The binder covered a patch of the bacterial enzyme 3-methyl-2-oxobutanoate hydroxymethyltransferase where hydrophobic side chains from short stretches of helix lay among loops bearing polar and charged groups. All structures and changes in binding described here were computed, not measured.

Target sequence: MKIHDFKIKKQEQKKISMLTCYDYPSACIVAESNIDCVLVGDSVAMAVHGHPTTIMATIEMMELHTQAVARGLGKQFLITDLPFLGHKSSQGHTVENVKRLLQAGAQAVKIEGADKDTCQTISHLVNAGIPVMGHIGLTPQSIHQLGGYKVQGKNSEQAETLLQQAATLEQAGCFAVVIECVPQELAKTITDSLVIPTIGIGAGPGTDGQVLVWHDMLGLQTSFNPKFVKKYFRAKDHFIEALNSYVQQVQQMHFPANEHSF

Starting binder, an 84-residue minibinder: SIKEQYKAKVKELIEYLEDMKKNPEYKEFFEDPETKKLVREIKKFEKEMNGDISDDEAEAIMEKVIKVFEKFYDRFQEWKRAQR

Folding the sequences together gives this model.
């Protein structure tokens, strides 16, 4: 998967598959799969490091995980989030942070928001030859305190805002835009209004692709089950069963057997 | 603006705290004087963030909020372990 394939896949009506990835073993597994692209998401702060919000993600954390993923990936396109704290009041410092992510192995950065200052930064990066994925329709990073996901764009004013934001991100030079927690009819309308592809999460089937979190879709975490996540595997249950079998075999002296011994 | 992004994120952190406070299992934790002190510090920073300040001042306040919130959450995790 290369940067130009994003637009080509939309033109050919071929959906883009995107999945988060945070470490070397997971990247090696993805490399053997048909996944198109991976995201080293700021969600790593919660999913791997156990922080209560993604706001806690640092540029050093994103750099570390990007390096690990880059070592294991195959043909997949690698995108890394610029974390919230990676946005500095100085544009020059923000660009330095983006440069660190590229040097770590990211082929593009994802930047959240579509306000004037964010779009100016995106345009600057794109003009410097740095591919940028936009992101709109966000939910709060700590979903639990809001009683679940807050869906954006339910009224005509919110819908108009999201349509304008998507157009602005395309004009700023984004090669794709993530749409998160937006009603499916609005997400389809946004998708049809753009030349660049949209990648949905909680936005229905009408986007040009989908993104999920590794730990959610494989069942590694089970404490939060949003409506828009399908569990393709029950990894937590299988891991617990395997661990208990090992414990039982150690206790019964069935492991190690002669074949595992010197 | 970056200041408006910071204001929104501080508001999100306060909403997280207030939502936690609604859980009756956490009542004792939120009654602890040190917990109350940390919550007051975060709310004081929100008031400062909403004032007439520069982008650099807003960035410095945001960094302080993150440090205090991390201390608050580390204390919560320690308290939860002690309940076992």
């Amino acid at each position: 998967m290369k940067i130009h394939d994003f637009k080509i896949k939309k033109q050919e009506q071929k959906k883009i598959s995107m999945l988060t990835c945070y470490d070397y073993p997971s990247a090696c597994i993805v490399a053997e799969s048909n996944i198109d692209c991976v995201l080293v998401g700021d969600s790593v702060a919660m999913a791997v490091h156990g922080h209560p919000t993604t706001i806690m993600a640092t540029i050093e954390m994103m750099e570390l995980h990007t390096q690990a993923v880059a070592r294991g990936l195959g043909k997949q396109f690698l995108i890394t989030d610029l974390p919230f704290l990676g946005h500095k009041s100085s544009q020059g410092h923000t660009v330095e942070n983006v440069k660190r992510l590229l040097q770590a192995g990211a082929q593009a950065v994802k930047i959240e928001g579509a306000d004037k200052d964010t779009c100016q930064t995106i345009s600057h990066l794109v003009n410097a030859g740095i591919p940028v994925m936009g992101h709109i329709g966000l939910t709060p990073q700590s979903i639990h305190q809001l009683g679940g996901y807050k869906v954006q764009g339910k009224n005509s004013e919110q819908a108009e805002t999201l349509l304008q934001q998507a157009a602005t991100l395309e004009q700023a030079g984004c090669f794709a835009v993530v749409i998160e927690c937006v009603p499916q009819e609005l997400a389809k309308t946004i998708t049809d209004s753009l030349v660049i592809p949209t990648i949905g999460i909680g936005a229905g089937p009408g986007t040009d692709g989908q993104v999920l979190v590794w730990h959610d879709m494989l069942g590694l975490q089970t404490s939060f089950n949003p409506k828009f996540v399908k569990k393709y595997f029950r990894a937590k249950d299988h891991f617990i069963e395997a661990l208990n079998s090992y414990v039982q075999q150690v206790q019964q002296m069935h492991f190690p057997a002669n074949e595992h011994s010197f | 603006s970056i200041k408006e992004q910071y204001k929104a994120k501080v508001k999100e952190l306060i909403e997280y705290l207030e939502d936690m406070k609604k859980n009756p299992e956490y009542k004792e934790f939120f009654e602890d004087p040190e917990t109350k002190k940390l919550v007051r510090e975060i709310k004081k920073f929100e008031k400062e963030m909403n004032g007439d300040i520069s982008d650099d001042e807003a960035e410095a306040i945001m960094e302080k909020v993150i440090k205090v919130f991390e201390k608050f959450y580390d204390r919560f995790q320690e308290w939860k372990r002690a309940q076992r």

The binder's first helix laid Y6, K9, L13 and Y16 along target F84, I55 and P52. Its fourth helix set M62, I66, F69 and Y73 against target F84, L85, M56 and P52, with acidic residues facing target K88 and S89. Each mutant was made from the best design so far, called the template, and compared with it.

## Mutant 1: S1→G/E63→R

With S1→G/E63→R, the predicted association with the target deteriorated. The backbone of binder S1 had hydrogen-bonded to target D115, whereas glycine only grazed D115 and D117. Binder E63 had formed a salt bridge with target K88, and arginine put a positive charge beside that lysine. Binder E59 took over the bridge but gave up a hydrogen bond to target S89. Charge repulsion was a plausible cause, though the mutations were not separated.

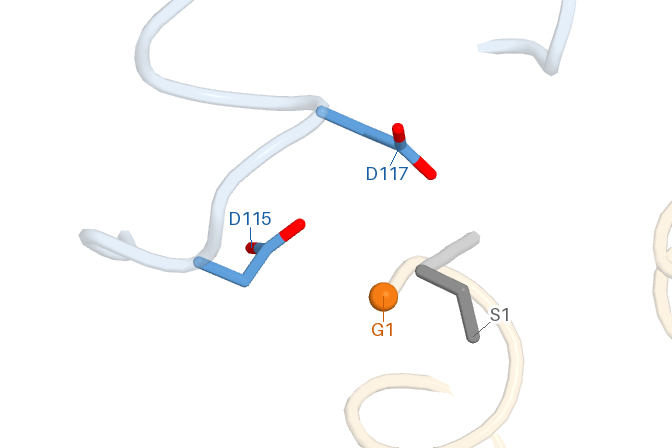
S1→G near target D115 and D117, with the old side chain in gray, the new one in orange and target residues in blue. Each close-up shows one of several predicted models, with close polar atoms joined by dashes; a bond that most other predictions lack is treated as absent in the text.

## Mutant 2: Y16→Q

Of the template and the Y16→Q mutant, the template was predicted to be by far the better binder. Binder Y16, in the first helix, had rested against target P52, S142 and Q145. With glutamine there, the binder could not be placed reliably, suggesting that a polar amide was a poor substitute for the ring's nonpolar surface.

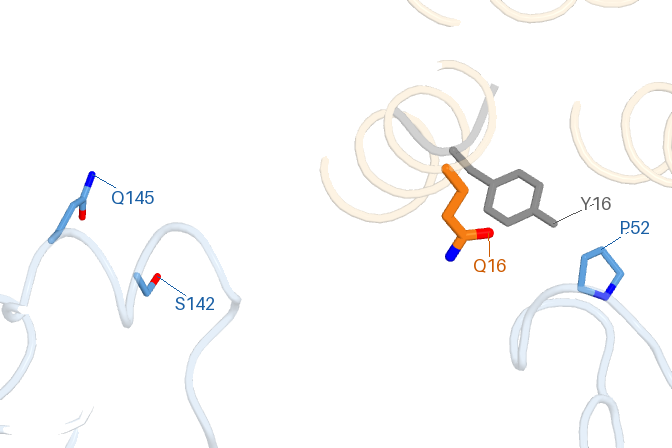
Y16→Q with target P52, S142 and Q145.

## Mutant 3: M62→Y/E63→Q

Where M62→Y/E63→Q was introduced, predicted affinity fell steeply. Binder M62 had lain against target F84, and E63 had paired with target K88. The mutant gave no dependable model of the complex. A rigid, bulky tyrosine may have fitted badly, and glutamine removed a complementary charge, so either could have been responsible.

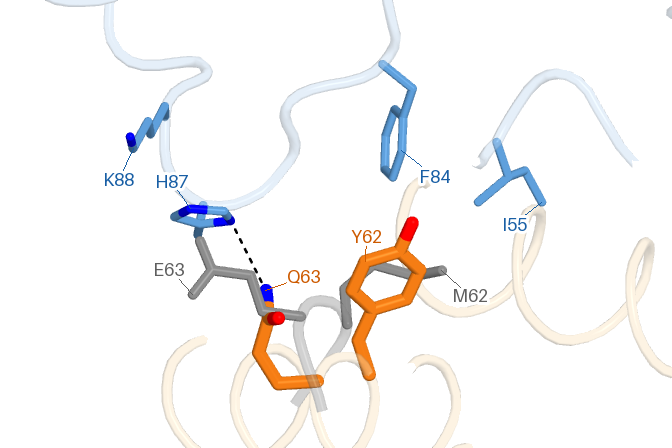
M62→Y/E63→Q with target I55, F84, H87 and K88.

## Mutant 4: K9→R/E59→Y

With K9→R/E59→Y, the modelled association weakened. Arginine kept the contacts of binder K9 with target I55 and F84 and added a salt bridge to target E112. Tyrosine at 59 lay against target L85, K88 and S89 but lacked the glutamate's hydrogen bonds to S89, and the bridge from binder E63 to target K88 also disappeared. The losses along this loop may have outweighed the new ion pair.

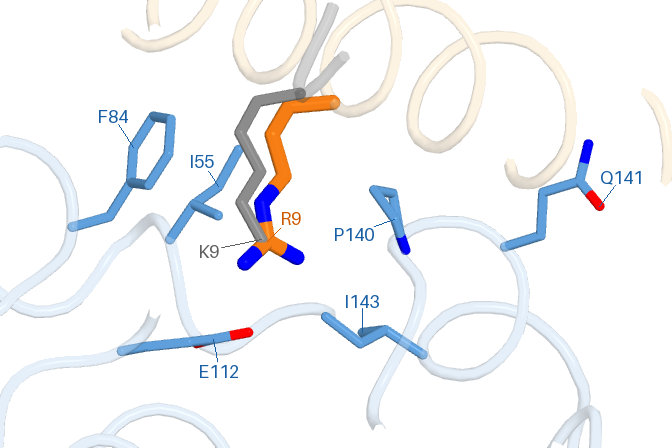
K9→R with target I55, F84, E112, P140, Q141 and I143.

## Mutant 5: I2→W/E70→S

Between the template and I2→W/E70→S, the prediction favored the mutant. Binder I2, in the N-terminal loop, had touched target H87. The larger tryptophan also reached target S89 and D117, and its backbone hydrogen-bonded to D117. In the fourth helix, serine largely gave up the contact of E70 with target M56. The indole's broader coverage was a likely benefit, although removing an acid from beside a methionine could also have helped. Both mutations entered the template.

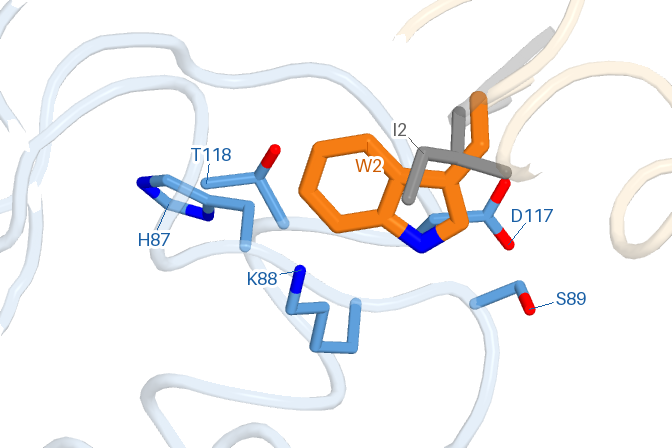
I2→W with target H87, K88, S89, D117 and T118.

## Mutant 6: E59→D/Y73→I

Where E59→D/Y73→I was made, computed affinity dropped sharply. Aspartate preserved the contacts of binder E59 with target K88 and S89, and isoleucine still met target P52, as Y73 had. Elsewhere, binder W2 left target D117 for F84, and binder D56 lost its hydrogen bond to target S89 while binder D55 came against that serine. The shorter side chains may have shifted the binder, but their own contacts did not explain so large a loss.

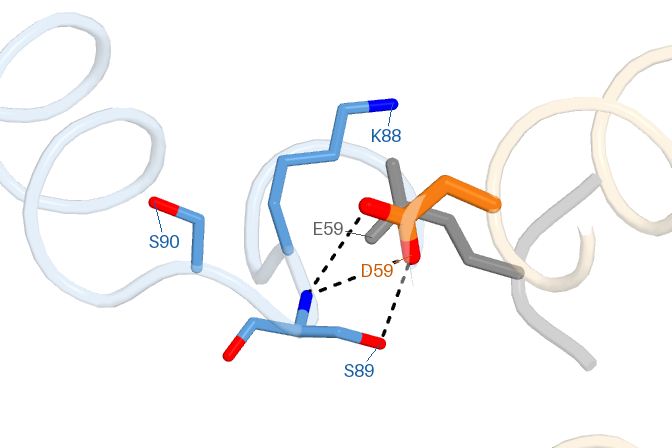
E59→D with target K88, S89 and S90.

## Mutant 7: E63→Q

With E63→Q alone, the predicted association deteriorated greatly. Glutamine is about the size of glutamate but neutral. It lost the salt bridge to target K88 and found no lasting contact, while binder E59 lost its hydrogen bonds to target S89. The charge at 63 therefore seemed to help hold the fourth helix against this loop.

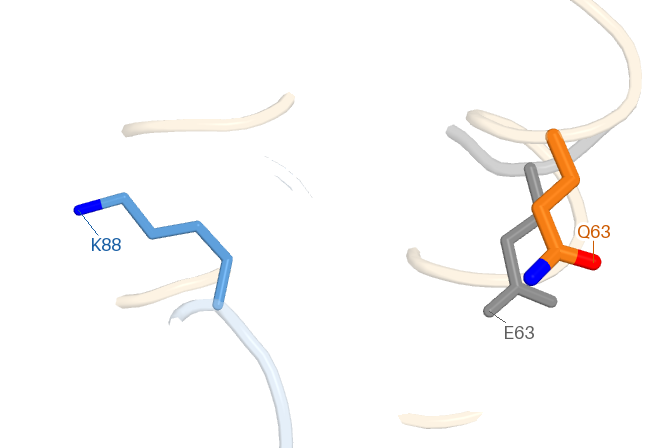
E63→Q with target K88.

## Mutant 8: E59→D/F69→H

Of the template and E59→D/F69→H, the template was expected to bind much better. Aspartate kept the hydrogen bonds to target S89 but no longer leaned on target K88. Histidine met target P52 and M56 as binder F69 had, though with a more polar ring. The first helix gained contacts with target I143 and H144, while binder W2 traded target S89 and D117 for F84 and binder Q5 lost its hydrogen bond to target D115. Either mutation could have caused this rearrangement.

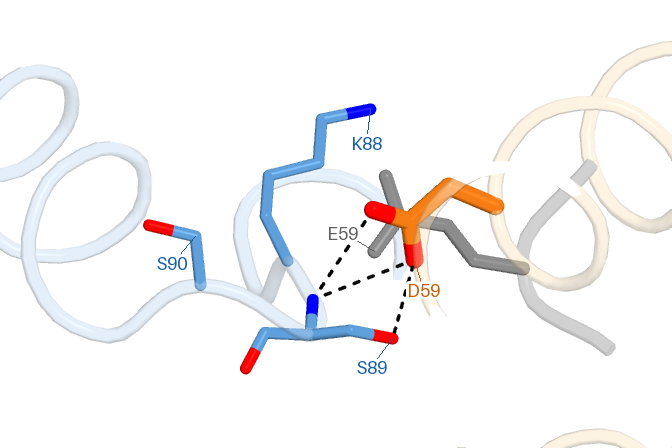
E59→D with target K88, S89 and S90.

## Mutant 9: Q5→N/Y73→L

Where Q5→N/Y73→L was introduced, predicted affinity plunged. Binder Q5 had hydrogen-bonded to target D115, and Y73 had covered target P52. No trustworthy binding position emerged for the mutant. Asparagine may have been too short to reach the aspartate, and leucine lacked the flat face that aromatic rings offer to proline.

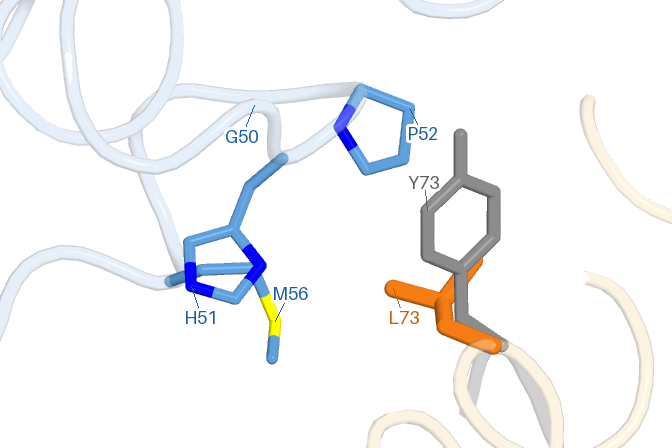
Y73→L with target G50, H51, P52 and M56.

## Mutant 10: E12→A/D19→V

With E12→A/D19→V, the computed association worsened. Both acids lay at the margin of the first helix, E12 brushing target I55, P140 and Q141, and D19 brushing target I143. Alanine made no persistent contact, valine only skimmed target L146, and binder W2 lost some contact with target D117. These small differences offered no clear explanation.

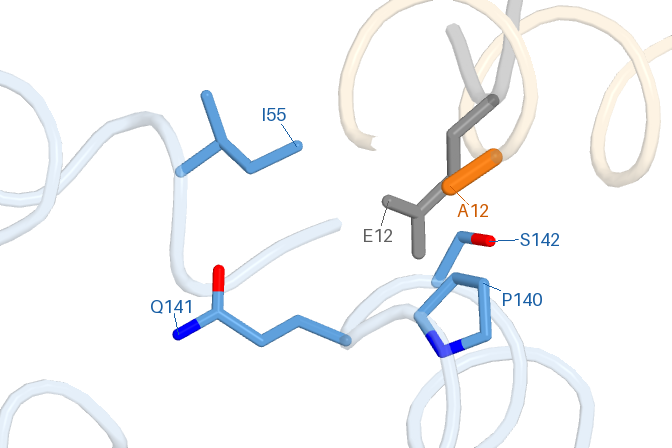
E12→A with target I55, P140, Q141 and S142.

## Mutant 11: W2→N/E63→Y

Between the template and W2→N/E63→Y, the prediction strongly favored the template. Asparagine hydrogen-bonded to the backbone of target K88 and S89 but gave up the tryptophan's contacts with target H87 and D117. Tyrosine at 63 settled on target L85, as did binder M62, instead of pairing with target K88. Binder E59 again lost its hydrogen bonds to target S89. The new contacts apparently could not make up for removing both the large ring and the charge.

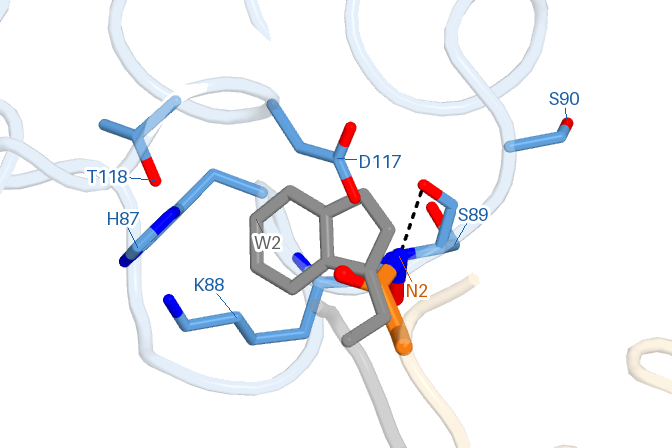
W2→N with target H87, K88, S89, S90, D117 and T118.

## Mutant 12: Y16→I

Where Y16→I was made, predicted affinity climbed. The tyrosine had lain against target P52 and S142, whereas isoleucine met target T53, and binder F69 lost its contact with target M56. Given the result with glutamine, position 16 seemed to need nonpolar character but not a ring, with a compact, branched side chain fitting well beside the threonine. Y16→I was carried forward.

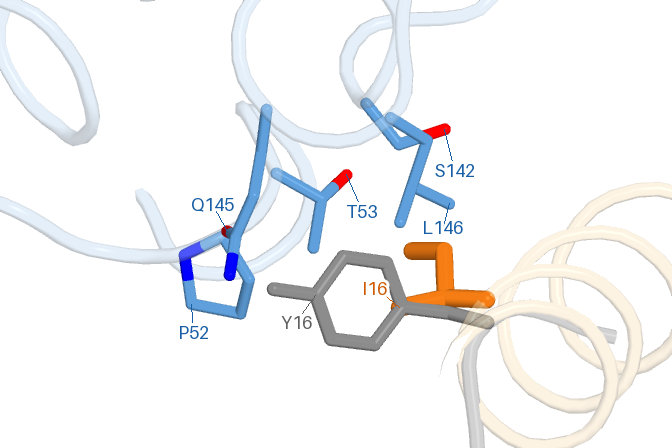
Y16→I with target P52, T53, S142, Q145 and L146.

## Mutant 13: Y6→I/E63→D

With Y6→I/E63→D, the modelled association improved. Isoleucine kept the contact of binder Y6 with target F84, and neighboring binder M62 gained target L85, perhaps because the smaller residue allowed closer packing. Aspartate at 63 made no stable contact, and binder E59 lost a hydrogen bond to target S89. The salt bridge from 63 to target K88 was thus dispensable here, although keeping a negative charge nearby may still have mattered. Neither mutation was tested alone, and both joined the template.

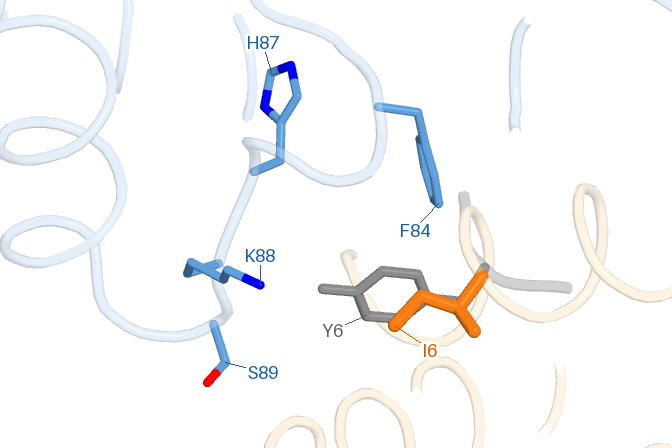
Y6→I with target F84, H87, K88 and S89.

## Mutant 14: L13→K/Y73→R

Of the template and L13→K/Y73→R, the template was by a wide margin the better predicted binder. Binder L13 had sat against target I55, and Y73 against target P52. The mutant could not be positioned with confidence. Each mutation brought a charge to a nonpolar contact, where shedding water would probably be costly.

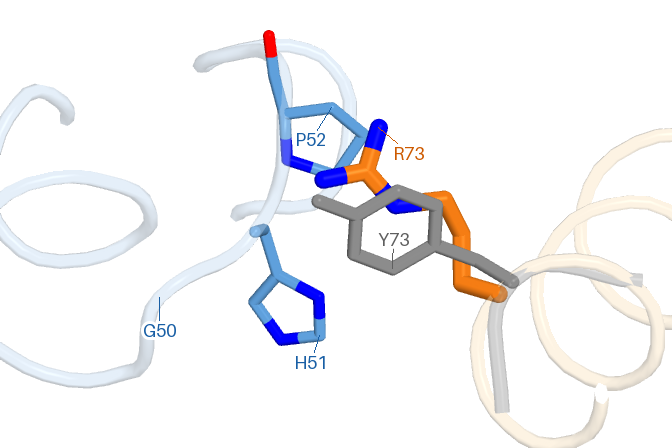
Y73→R, laid onto the earlier design's pose, with target G50, H51 and P52.

## Mutant 15: F69→M

Where F69→M was introduced, computed affinity slipped. Binder F69 had rested on target P52, but methionine turned to target M56. Since both side chains are hydrophobic, the result suggested that the ring's fit against the proline mattered.

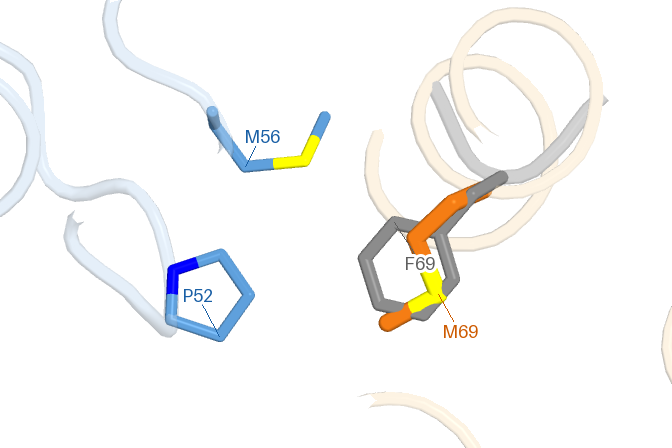
F69→M with target P52 and M56.

## Mutant 16: I6→F/M62→L

With I6→F/M62→L, the predicted association deteriorated markedly. Phenylalanine at 6 touched target K88 as well as F84, while leucine at 62 kept target F84 but lost L85. Binder Q5 gained a hydrogen bond to target T118, and binder E59 gained a salt bridge to target K88 and a hydrogen bond to S89. The added contacts did not account for the result, which may have reflected a poorer fit around target F84 and L85.

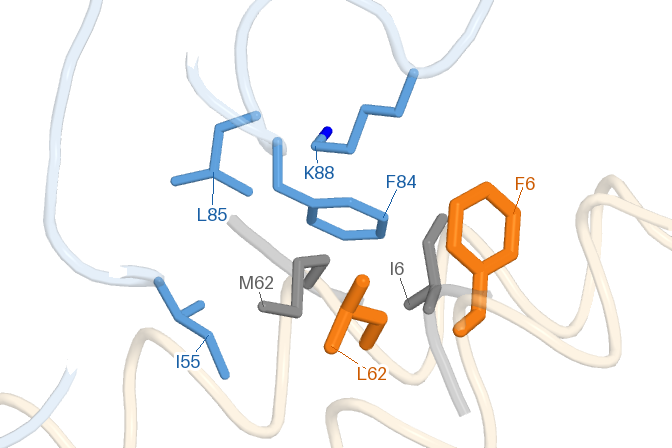
I6→F/M62→L with target I55, F84, L85 and K88.

## Mutant 17: F69→N

Between the template and F69→N, the prediction heavily favored the template. Asparagine lost the phenylalanine's contact with target P52 and scarcely reached target M56. The loss was larger than with methionine, consistent with a site that preferred a large nonpolar side chain.

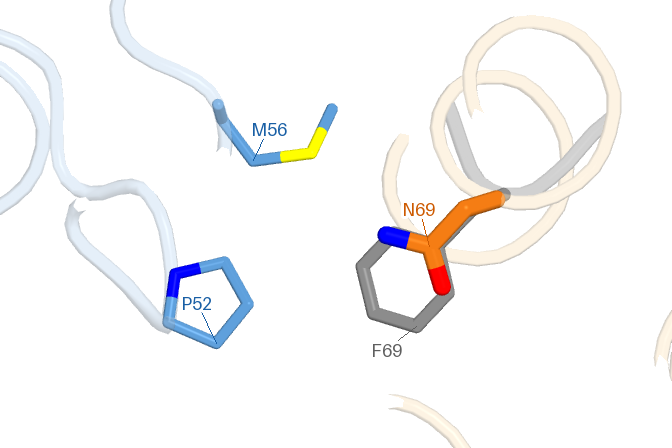
F69→N with target P52 and M56.

## The final design

The best design was mutant 13, carrying I2→W/Y6→I/Y16→I/E63→D/E70→S relative to the start. It was predicted to bind far better than the starting binder, and its interface was modelled with confidence.

Final sequence: SWKEQIKAKVKELIEILEDMKKNPEYKEFFEDPETKKLVREIKKFEKEMNGDISDDEAEAIMDKVIKVFSKFYDRFQEWKRAQR

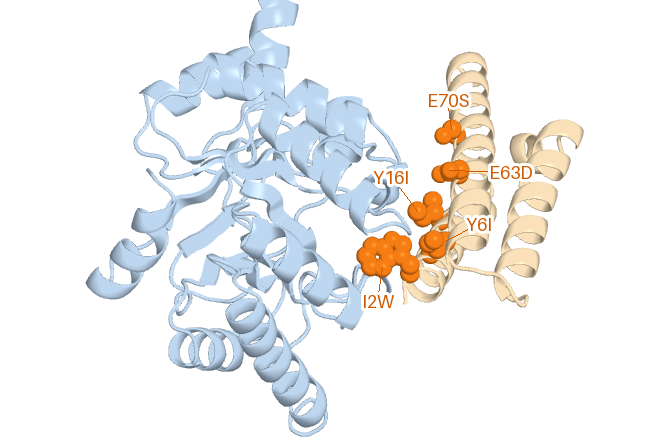
The final complex, with the target in pale blue, the binder in pale orange and the side chains that differ from the start as orange spheres.

The predictions favored nonpolar cover for the target's hydrophobic patch. Binder I6, K9, L13, M62 and I66 shared target I55, M56, F84 and L85, with isoleucine preferred at 16 beside target T53. Target P52 was best served by binder F69 and Y73, although 73 was only ever changed alongside another position. At the polar edge, the favored design had a broad tryptophan at 2 against target H87, K88 and S89, glutamine at 5 reaching target D115, and acids at 56, 59 and 63 near target K88 and S89.

The predictions argued against polar amides at binder positions 16 and 69, and against removing the negative charge at 63. Less certainly, because the mutations came in pairs, they disfavored shortening E59, replacing M62 and putting positive charges at 13 or 73. Extra hydrogen bonds or salt bridges did not by themselves make a better predicted binder.